Interviewer: The target is an HTH iclR-type domain-containing protein from Caulobacteraceae.

Its sequence: MSVGDQALEPNEKIAAIVTAELLLRIACSMNKEFGADYNGFIVYLTILATGVGRVFRADGFDPSVDPDLVGLVNAQGISRAGVSRTTGIPKETVRRKVEDLIARGLVRESSKDGSLKPNFEAPAPNFTDHIARNTISIRRFAHELRRHAGMEF

The starting nanobody, numbered sequentially: QVQLQESGGGLVQPGGSLRLSCAASGRTSDYYMMGWFRQAPGKGREFVASILGLNGRADYTDSVKGRFTISRDNAKNTMYLQMNNLKPEDTATYYCARSYGFYLDRNESNYAHWGQGTQVTVSS

Modelled complex:
Amino acid sequence: MSVGDQALEPNEKIAAIVTAELLLRIACSMNKEFGADYNGFIVYLTILATGVGRVFRADGFDPSVDPDLVGLVNAQGISRAGVSRTTGIPKETVRRKVEDLIARGLVRESSKDGSLKPNFEAPAPNFTDHIARNTISIRRFAHELRRHAGMEF
Amino acid sequence: QVQLQESGGGLVQPGGSLRLSCAASGRTSDYYMMGWFRQAPGKGREFVASILGLNGRADYTDSVKGRFTISRDNAKNTMYLQMNNLKPEDTATYYCARSYGFYLDRNESNYAHWGQGTQVTVSS
């Protein structure tokens, strides 16, 4: 008897459908900034996640005493090769997308080692609106998982 | 807190093989990147290999590419490094590490948690 045969539970199938809707909502919310340039969007998200992830998951992080997230994100970035390896997007495509993101002021490159970091100090069109819409989408996602897939959070 | 424990080191002849394991305890997740670093006596710690738990994508330093294979068993919360065709220059203390997130990176400062290390000695 094969115990390893995949049989998804109904709530897992529902969760996958709800997840696809979340992904679609987020991708569409960024159309104003990225249009149908999903590679550019994914490259940007990878750079952002590297910087932000370090801040939130460092031992001793305390949001109540650390009001300058931008300062914490300045520690280390990710290389173009790192973005390519993480996402599977070809190196040449990553290079072109990074050039565009730097030109648009969304990403900056460290002069010390060439690593890439998000540029929170430059004005970014609609980022406040995007954050607000994404927060609504995340809350809706959690509600739908609880309601339709029986997941507790 | 996350604790990482390496095992599988030892003494081996050149050309031999070893398999290192890194068991994670505490709050576990296939969310994070995990990796292996090594440090030879008198030298700095260097990147060896890393793997995303999410999709199994891996990265290797050039000197081990084709000889070492990193893998992960998310059900057992364990990472492995299969080391084949070992050379004396592979002699080092090997450390497993877990990142802050789910992105492949070679910079050790992007790794939040570290094991205590396991010795690999390749001696003729």

Designer: Every structure and binding effect here comes from computation, not measurement.

Interviewer: In the binder's CDR3, Asn107 has no steady contact, and Asn110 hydrogen-bonds to the backbone of target Gly77. Is N107D/N110E a downgrade?

Designer: Yes, a predicted downgrade, with no reliable pose. Glutamate may lose that bond, but either new negative charge could be responsible.

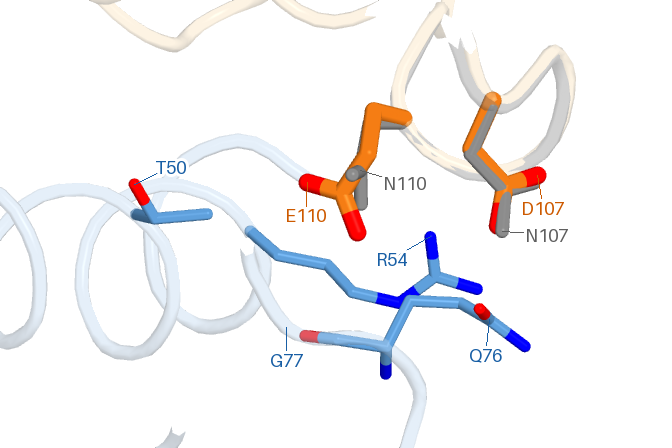
N107D/N110E, laid onto the starting pose near target Thr50, Arg54, Gln76 and Gly77, with old side chains gray, new ones orange and target residues blue. The close-ups each come from a single predicted structure, whose polar contacts are dashed; some don't hold up in repeat predictions, and the text doesn't count them.

Interviewer: Tyr31 in CDR1 packs against and hydrogen-bonds to target Arg57, while Phe102 in CDR3 grazes target Thr86. Is Y31L/F102Y predicted to bind more strongly?

Designer: No, more weakly, and its placement is uncertain. Leucine lacks tyrosine's hydroxyl, which may matter, though the swaps cannot be separated.

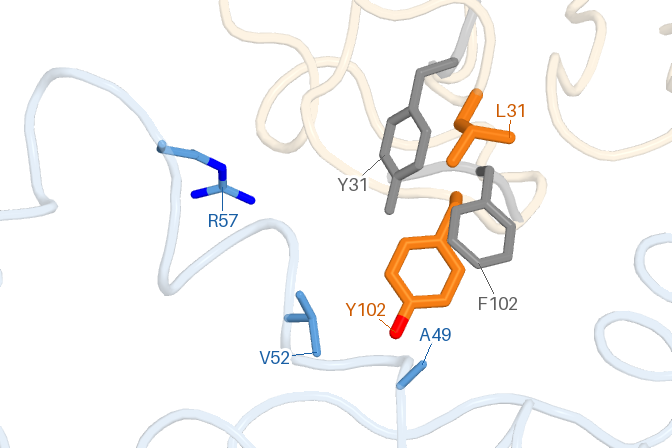
Y31L/F102Y near target Ala49, Val52 and Arg57.

Interviewer: Tyr100 rests on target Gly53, Arg54, Arg57 and Ala58, and Tyr103 on target Ala49 and Thr50. The binder's own Arg57 and Gly101 make only glancing contacts. Does R57Q/Y100E/G101A/Y103S impair binding?

Designer: Yes, predicted binding suffers, and no dependable pose emerges. Removing both rings probably strips away much of the packing against that target helix.

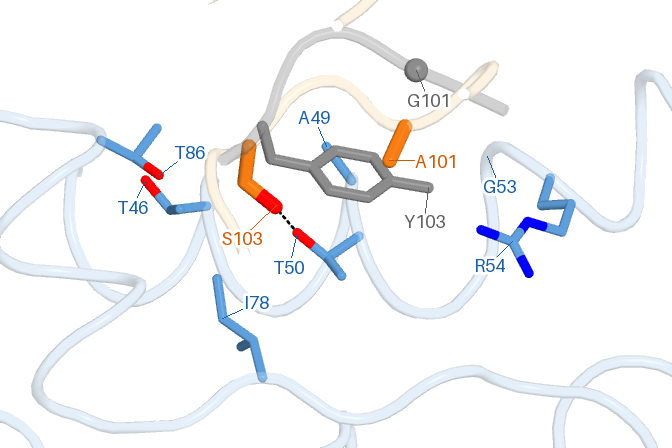
G101A and Y103S near target Ala49, Thr50, Gly53 and Arg54.

Interviewer: Leu104 packs against target Arg85 and makes a backbone hydrogen bond to target Thr86. Changing it along with Tyr100, does Y100W/L104T make the binder stick better?

Designer: Yes, predicted binding improves, making this the working design. Trp100 adds a backbone hydrogen bond to target Arg57, although binder Tyr32 stops packing there. Thr104 keeps its backbone bond and also packs against target Thr86, and binder Asp105 gains a salt bridge to target Arg85. Either swap could underlie the gain.

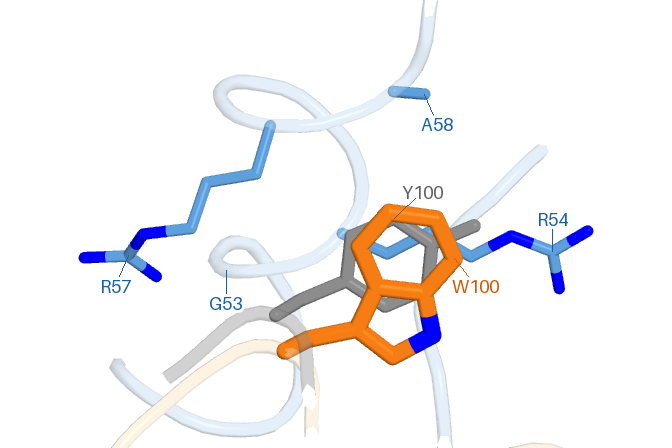
Y100W beside target Gly53, Arg54, Arg57 and Ala58.

Interviewer: In CDR2, Leu52 rests on target Thr86 and binder Arg57 on target Arg85. In CDR3, Asn110 now only brushes target Thr50, Gln76 and Gly77, and Ala112 has no steady partner. Is L52N/R57I/N110F/A112V a gain or a loss?

Designer: A predicted gain, and all four swaps are kept. Phe110 packs against target Thr50, Gln76, Gly77 and Ile78, while the other three hardly touch. Trp100 reaches target Thr50 and Gly53, and Tyr103 reaches target Thr46, though Trp100's backbone bond and Asp105's salt bridge go. A ring covering that patch is a plausible cause, but it isn't isolated.

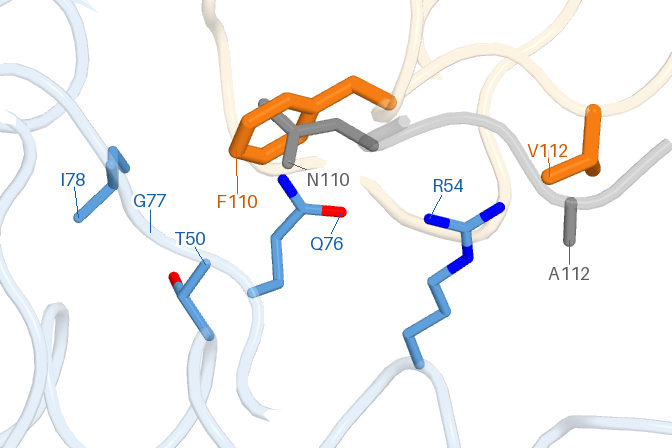
N110F and A112V near target Thr50, Arg54, Gln76, Gly77 and Ile78.

Interviewer: Tyr103 now lies against target Thr46, Ala49 and Thr50. Should Y103W count as a step down from the working design?

Designer: Yes, it is predicted to be. Tryptophan still packs against target Ala49 and Thr50, and even hydrogen-bonds to Thr50 and the Thr46 backbone. Those contacts don't explain the loss; perhaps the larger ring fits less comfortably.

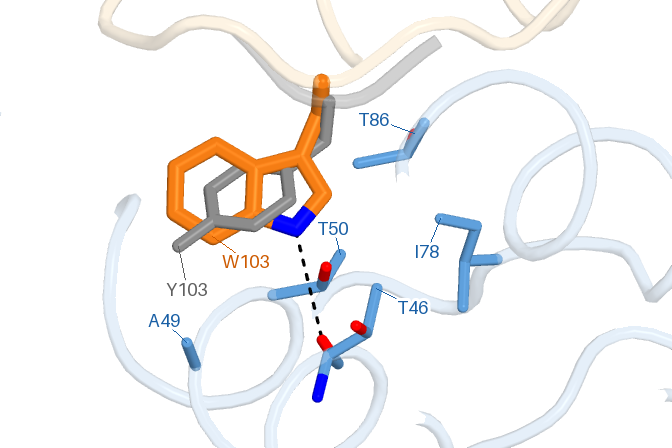
Y103W beside target Thr46, Ala49 and Thr50.

Interviewer: Binder Arg106 sits near target Arg85, positive beside positive. Is R106N expected to bind more strongly?

Designer: No, more weakly. Asparagine just skims target Arg85, and Asp105 picks up target Ile78. Removing a like charge ought to help, so the contacts leave this unexplained.

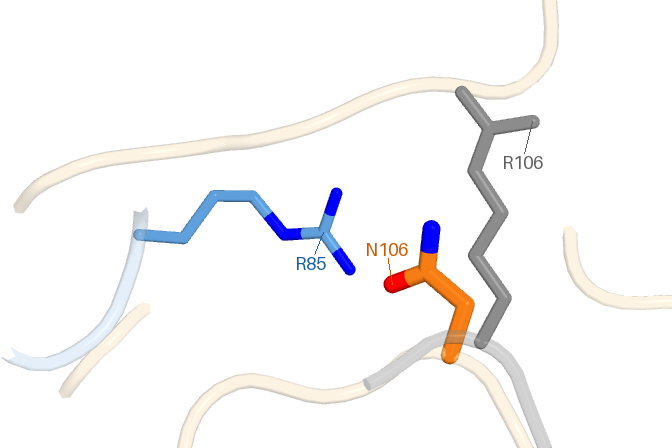
R106N beside target Arg85.

Interviewer: Thr104 packs against target Arg85 and Thr86, with a backbone bond to the latter. Does T104Q impair binding?

Designer: No, it improves predicted binding and joins the working design. Glutamine keeps the backbone bond and the Arg85 contact, while neighboring Asp105 settles against target Ile78 and Gly82. The longer, unbranched side chain may let the loop seat better.

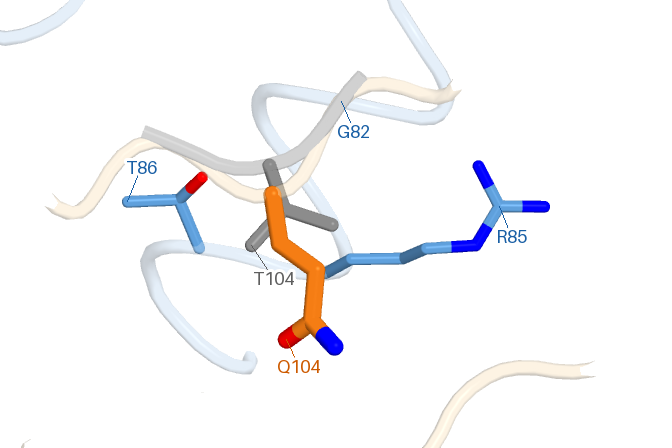
T104Q beside target Gly82, Arg85 and Thr86.

Interviewer: Val112 lightly touches target Arg54. Does V112D make the binder stick better?

Designer: No, predicted binding stays roughly level, so valine remains. Aspartate finds no steady partner despite the nearby arginine, suggesting a peripheral position.

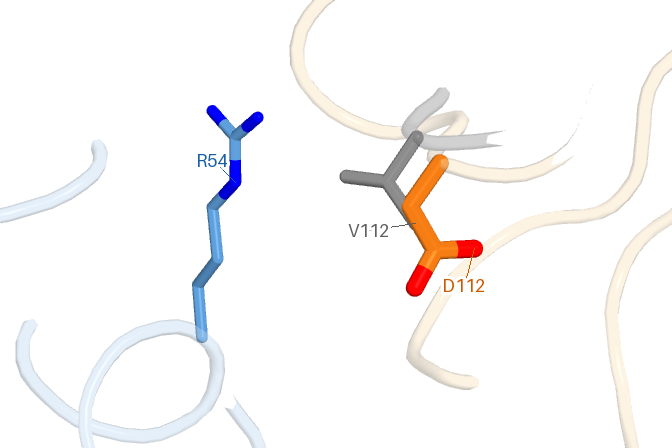
V112D near target Arg54.

Interviewer: Binder Asp59 forms a salt bridge with target Arg85, and Phe102 rests on target Thr86. Asp105 hydrogen-bonds to target Ser79, and Ser109 to target Gln76 and, through a backbone bond, Arg54. Is D59N/F102L/D105T/S109A a gain or a loss?

Designer: A large predicted loss, without a trustworthy pose. Two negative charges, a hydroxyl and a ring disappear together, probably dismantling several anchors.

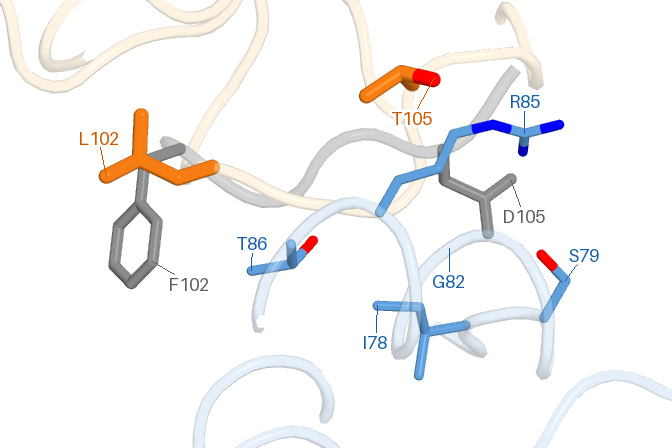
F102L and D105T, laid onto the working design's pose near target Ile78, Ser79, Gly82, Arg85 and Thr86.

Interviewer: Trp100 spans target Thr50, Gly53, Arg54, Arg57 and Gln76, and Phe110 covers its patch around target Gly77. Tyr32 grazes target Arg57, and Met33 has no steady contact. Is Y32F/M33A/W100Y/F110N a downgrade?

Designer: Yes, a steep one in the predictions. Tyr100 loses target Thr50 and Gln76, and Asn110 is left skimming the surface. New contacts, including Phe32 and Tyr100's backbone with target Arg57, don't compensate. I infer that Trp100 and Phe110 matter, though the CDR1 swaps could contribute.

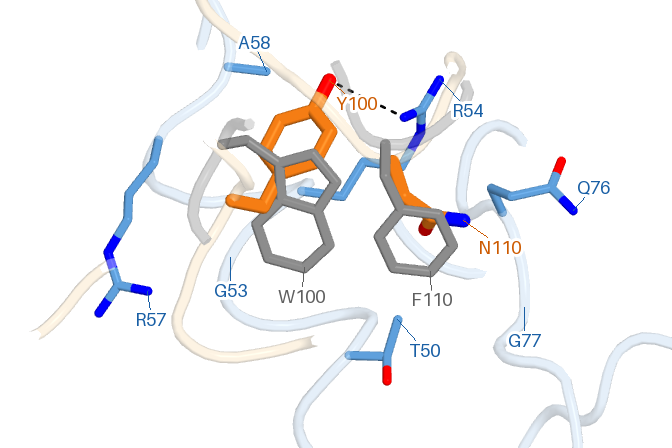
W100Y and F110N near target Thr50, Arg54, Arg57, Gln76 and Gly77.

Interviewer: Arg106 still neighbors target Arg85, and Ser109 bonds to target Arg54 and Gln76. Is R106A/S109N predicted to bind more strongly?

Designer: No, more weakly. Ala106 has no steady contact, and Asn109 keeps the backbone bond but loses target Gln76. Serine may suit that spacing better, though replacing Arg106 alone also hurt earlier.

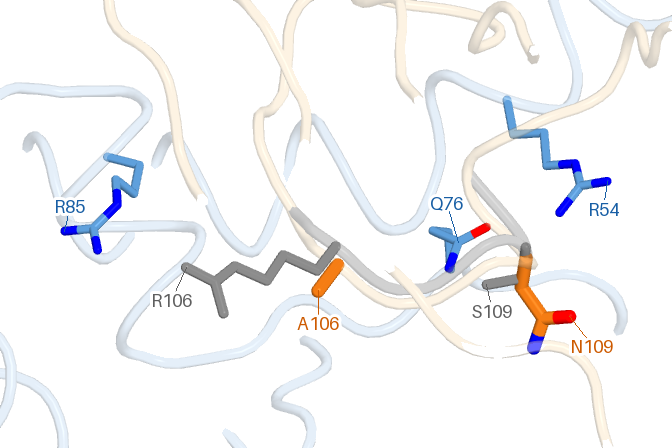
R106A/S109N near target Arg54, Gln76 and Arg85.

Interviewer: Neither Tyr31 nor the binder's Ala58 has a steady contact in the working design. Does Y31L/A58K impair binding?

Designer: No, predicted binding is intact, and the working design is unchanged. Neither replacement engages the target. Tyr31's original contact seems dispensable by this stage.

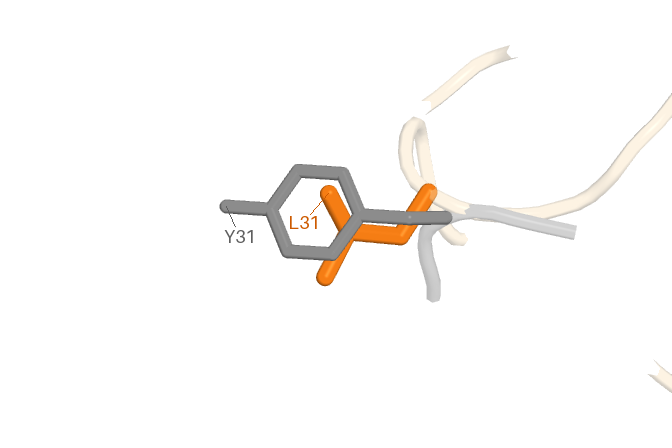
Y31L, with no target residue close enough to draw.

Interviewer: Tyr32 only brushes target Arg57, and Met33 stays clear. Does Y32G/M33T make the binder stick better?

Designer: No, the prediction hardly moves, and neither swap is kept. Neither new residue makes a steady contact, so this stretch of CDR1 probably contributes little.

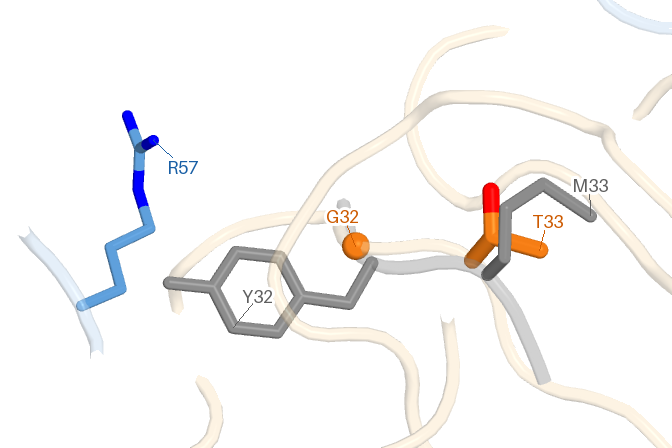
Y32G/M33T near target Arg57.

Interviewer: Trp100 and Tyr103 flank target Thr50, Phe102 meets target Thr86, and Asp105 bonds to target Ser79. Is W100F/F102Y/Y103F/D105M a gain or a loss?

Designer: A heavy predicted loss, with no convincing pose. Methionine cannot reproduce aspartate's hydrogen bonding, and phenylalanine covers less than tryptophan. Blame can't be assigned, but keeping the rings aromatic doesn't rescue this variant.

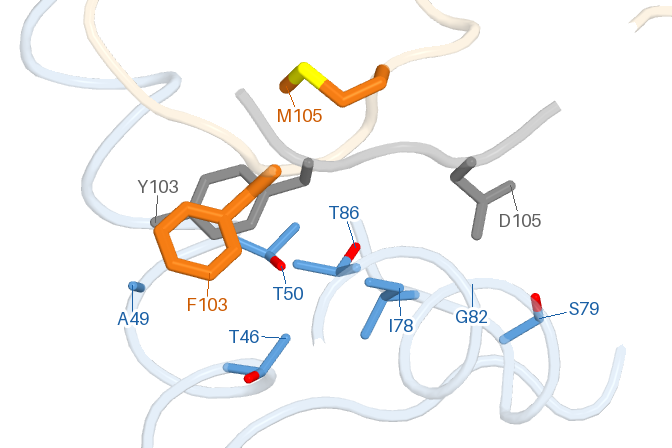
Y103F and D105M near target Thr46, Ala49, Thr50, Ile78, Ser79 and Gly82.

Interviewer: Tyr103 packs against target Thr46, Ala49, Thr50 and Ile78, and Phe110 against target Thr50, Gln76, Gly77 and Ile78. Is Y103M/F110M a downgrade?

Designer: Yes, a predicted downgrade. Met103 loses target Thr46, and Met110 loses target Gly77. Flexible chains likely cover these surfaces less fully than flat rings.

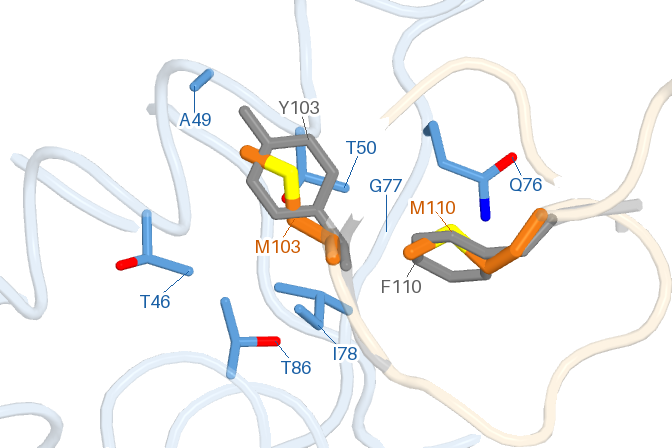
Y103M/F110M near target Thr46, Ala49, Thr50, Gln76, Gly77 and Ile78.

Interviewer: Binder Asp59 pairs with target Arg85, Ser109 and Phe110 both meet target Gln76, and His113 has no steady contact. Is D59Q/S109R/F110W/H113Y expected to bind more strongly?

Designer: No, far more weakly, and it cannot be placed reliably. The salt bridge is no longer possible, and arginine and tryptophan may crowd the site near target Arg54 and Gln76.

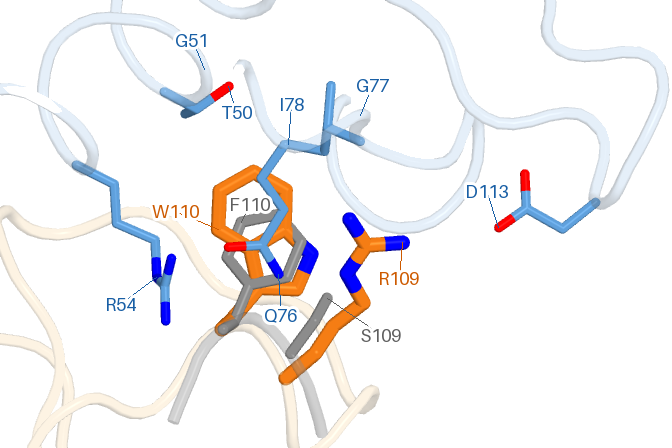
S109R and F110W near target Thr50, Arg54, Gln76, Gly77 and Ile78.

Interviewer: Which design comes out best overall?

Designer: The one carrying L52N/R57I/Y100W/L104Q/N110F/A112V. It is predicted to bind far better than the start, with a moderately confident interface.

Its sequence: QVQLQESGGGLVQPGGSLRLSCAASGRTSDYYMMGWFRQAPGKGREFVASINGLNGIADYTDSVKGRFTISRDNAKNTMYLQMNNLKPEDTATYYCARSWGFYQDRNESFYVHWGQGTQVTVSS

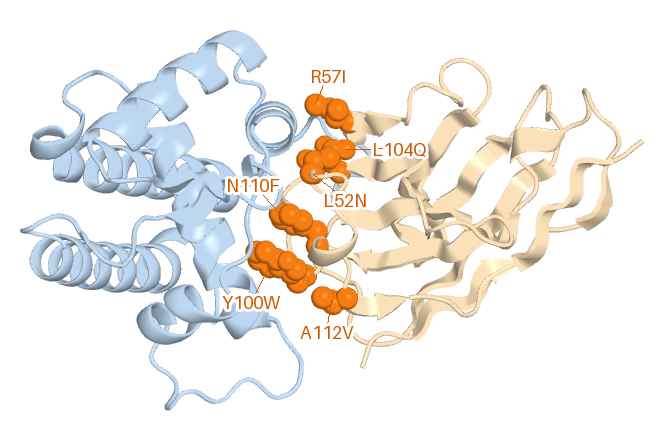
The whole final complex, with the target pale blue, the binder pale orange and side chains that differ from the start as orange spheres.

Interviewer: What does this target want from a binder?

Designer: The predictions favor a CDR3 that lays rings around target Thr50: Trp100 along the helix toward target Arg57, Tyr103 toward target Thr46, and Phe110 over the target loop from Gln76 to Ile78. They also favor Gln104 against target Arg85, with Phe102 beside target Thr86. Short polar side chains supply the anchors: Asp105 to target Ser79, Ser109 to target Gln76, and CDR2's Asp59 to target Arg85. Much of this rests on combined swaps, so individual contributions are uncertain.

They disfavor tryptophan at 103, trading the rings for smaller or flexible side chains, stripping the polar anchors, and replacing Arg106, despite its like-charged neighbor. Binder positions 31 to 33, 58 and 112 appear tolerant of the swaps tried on the finished interface.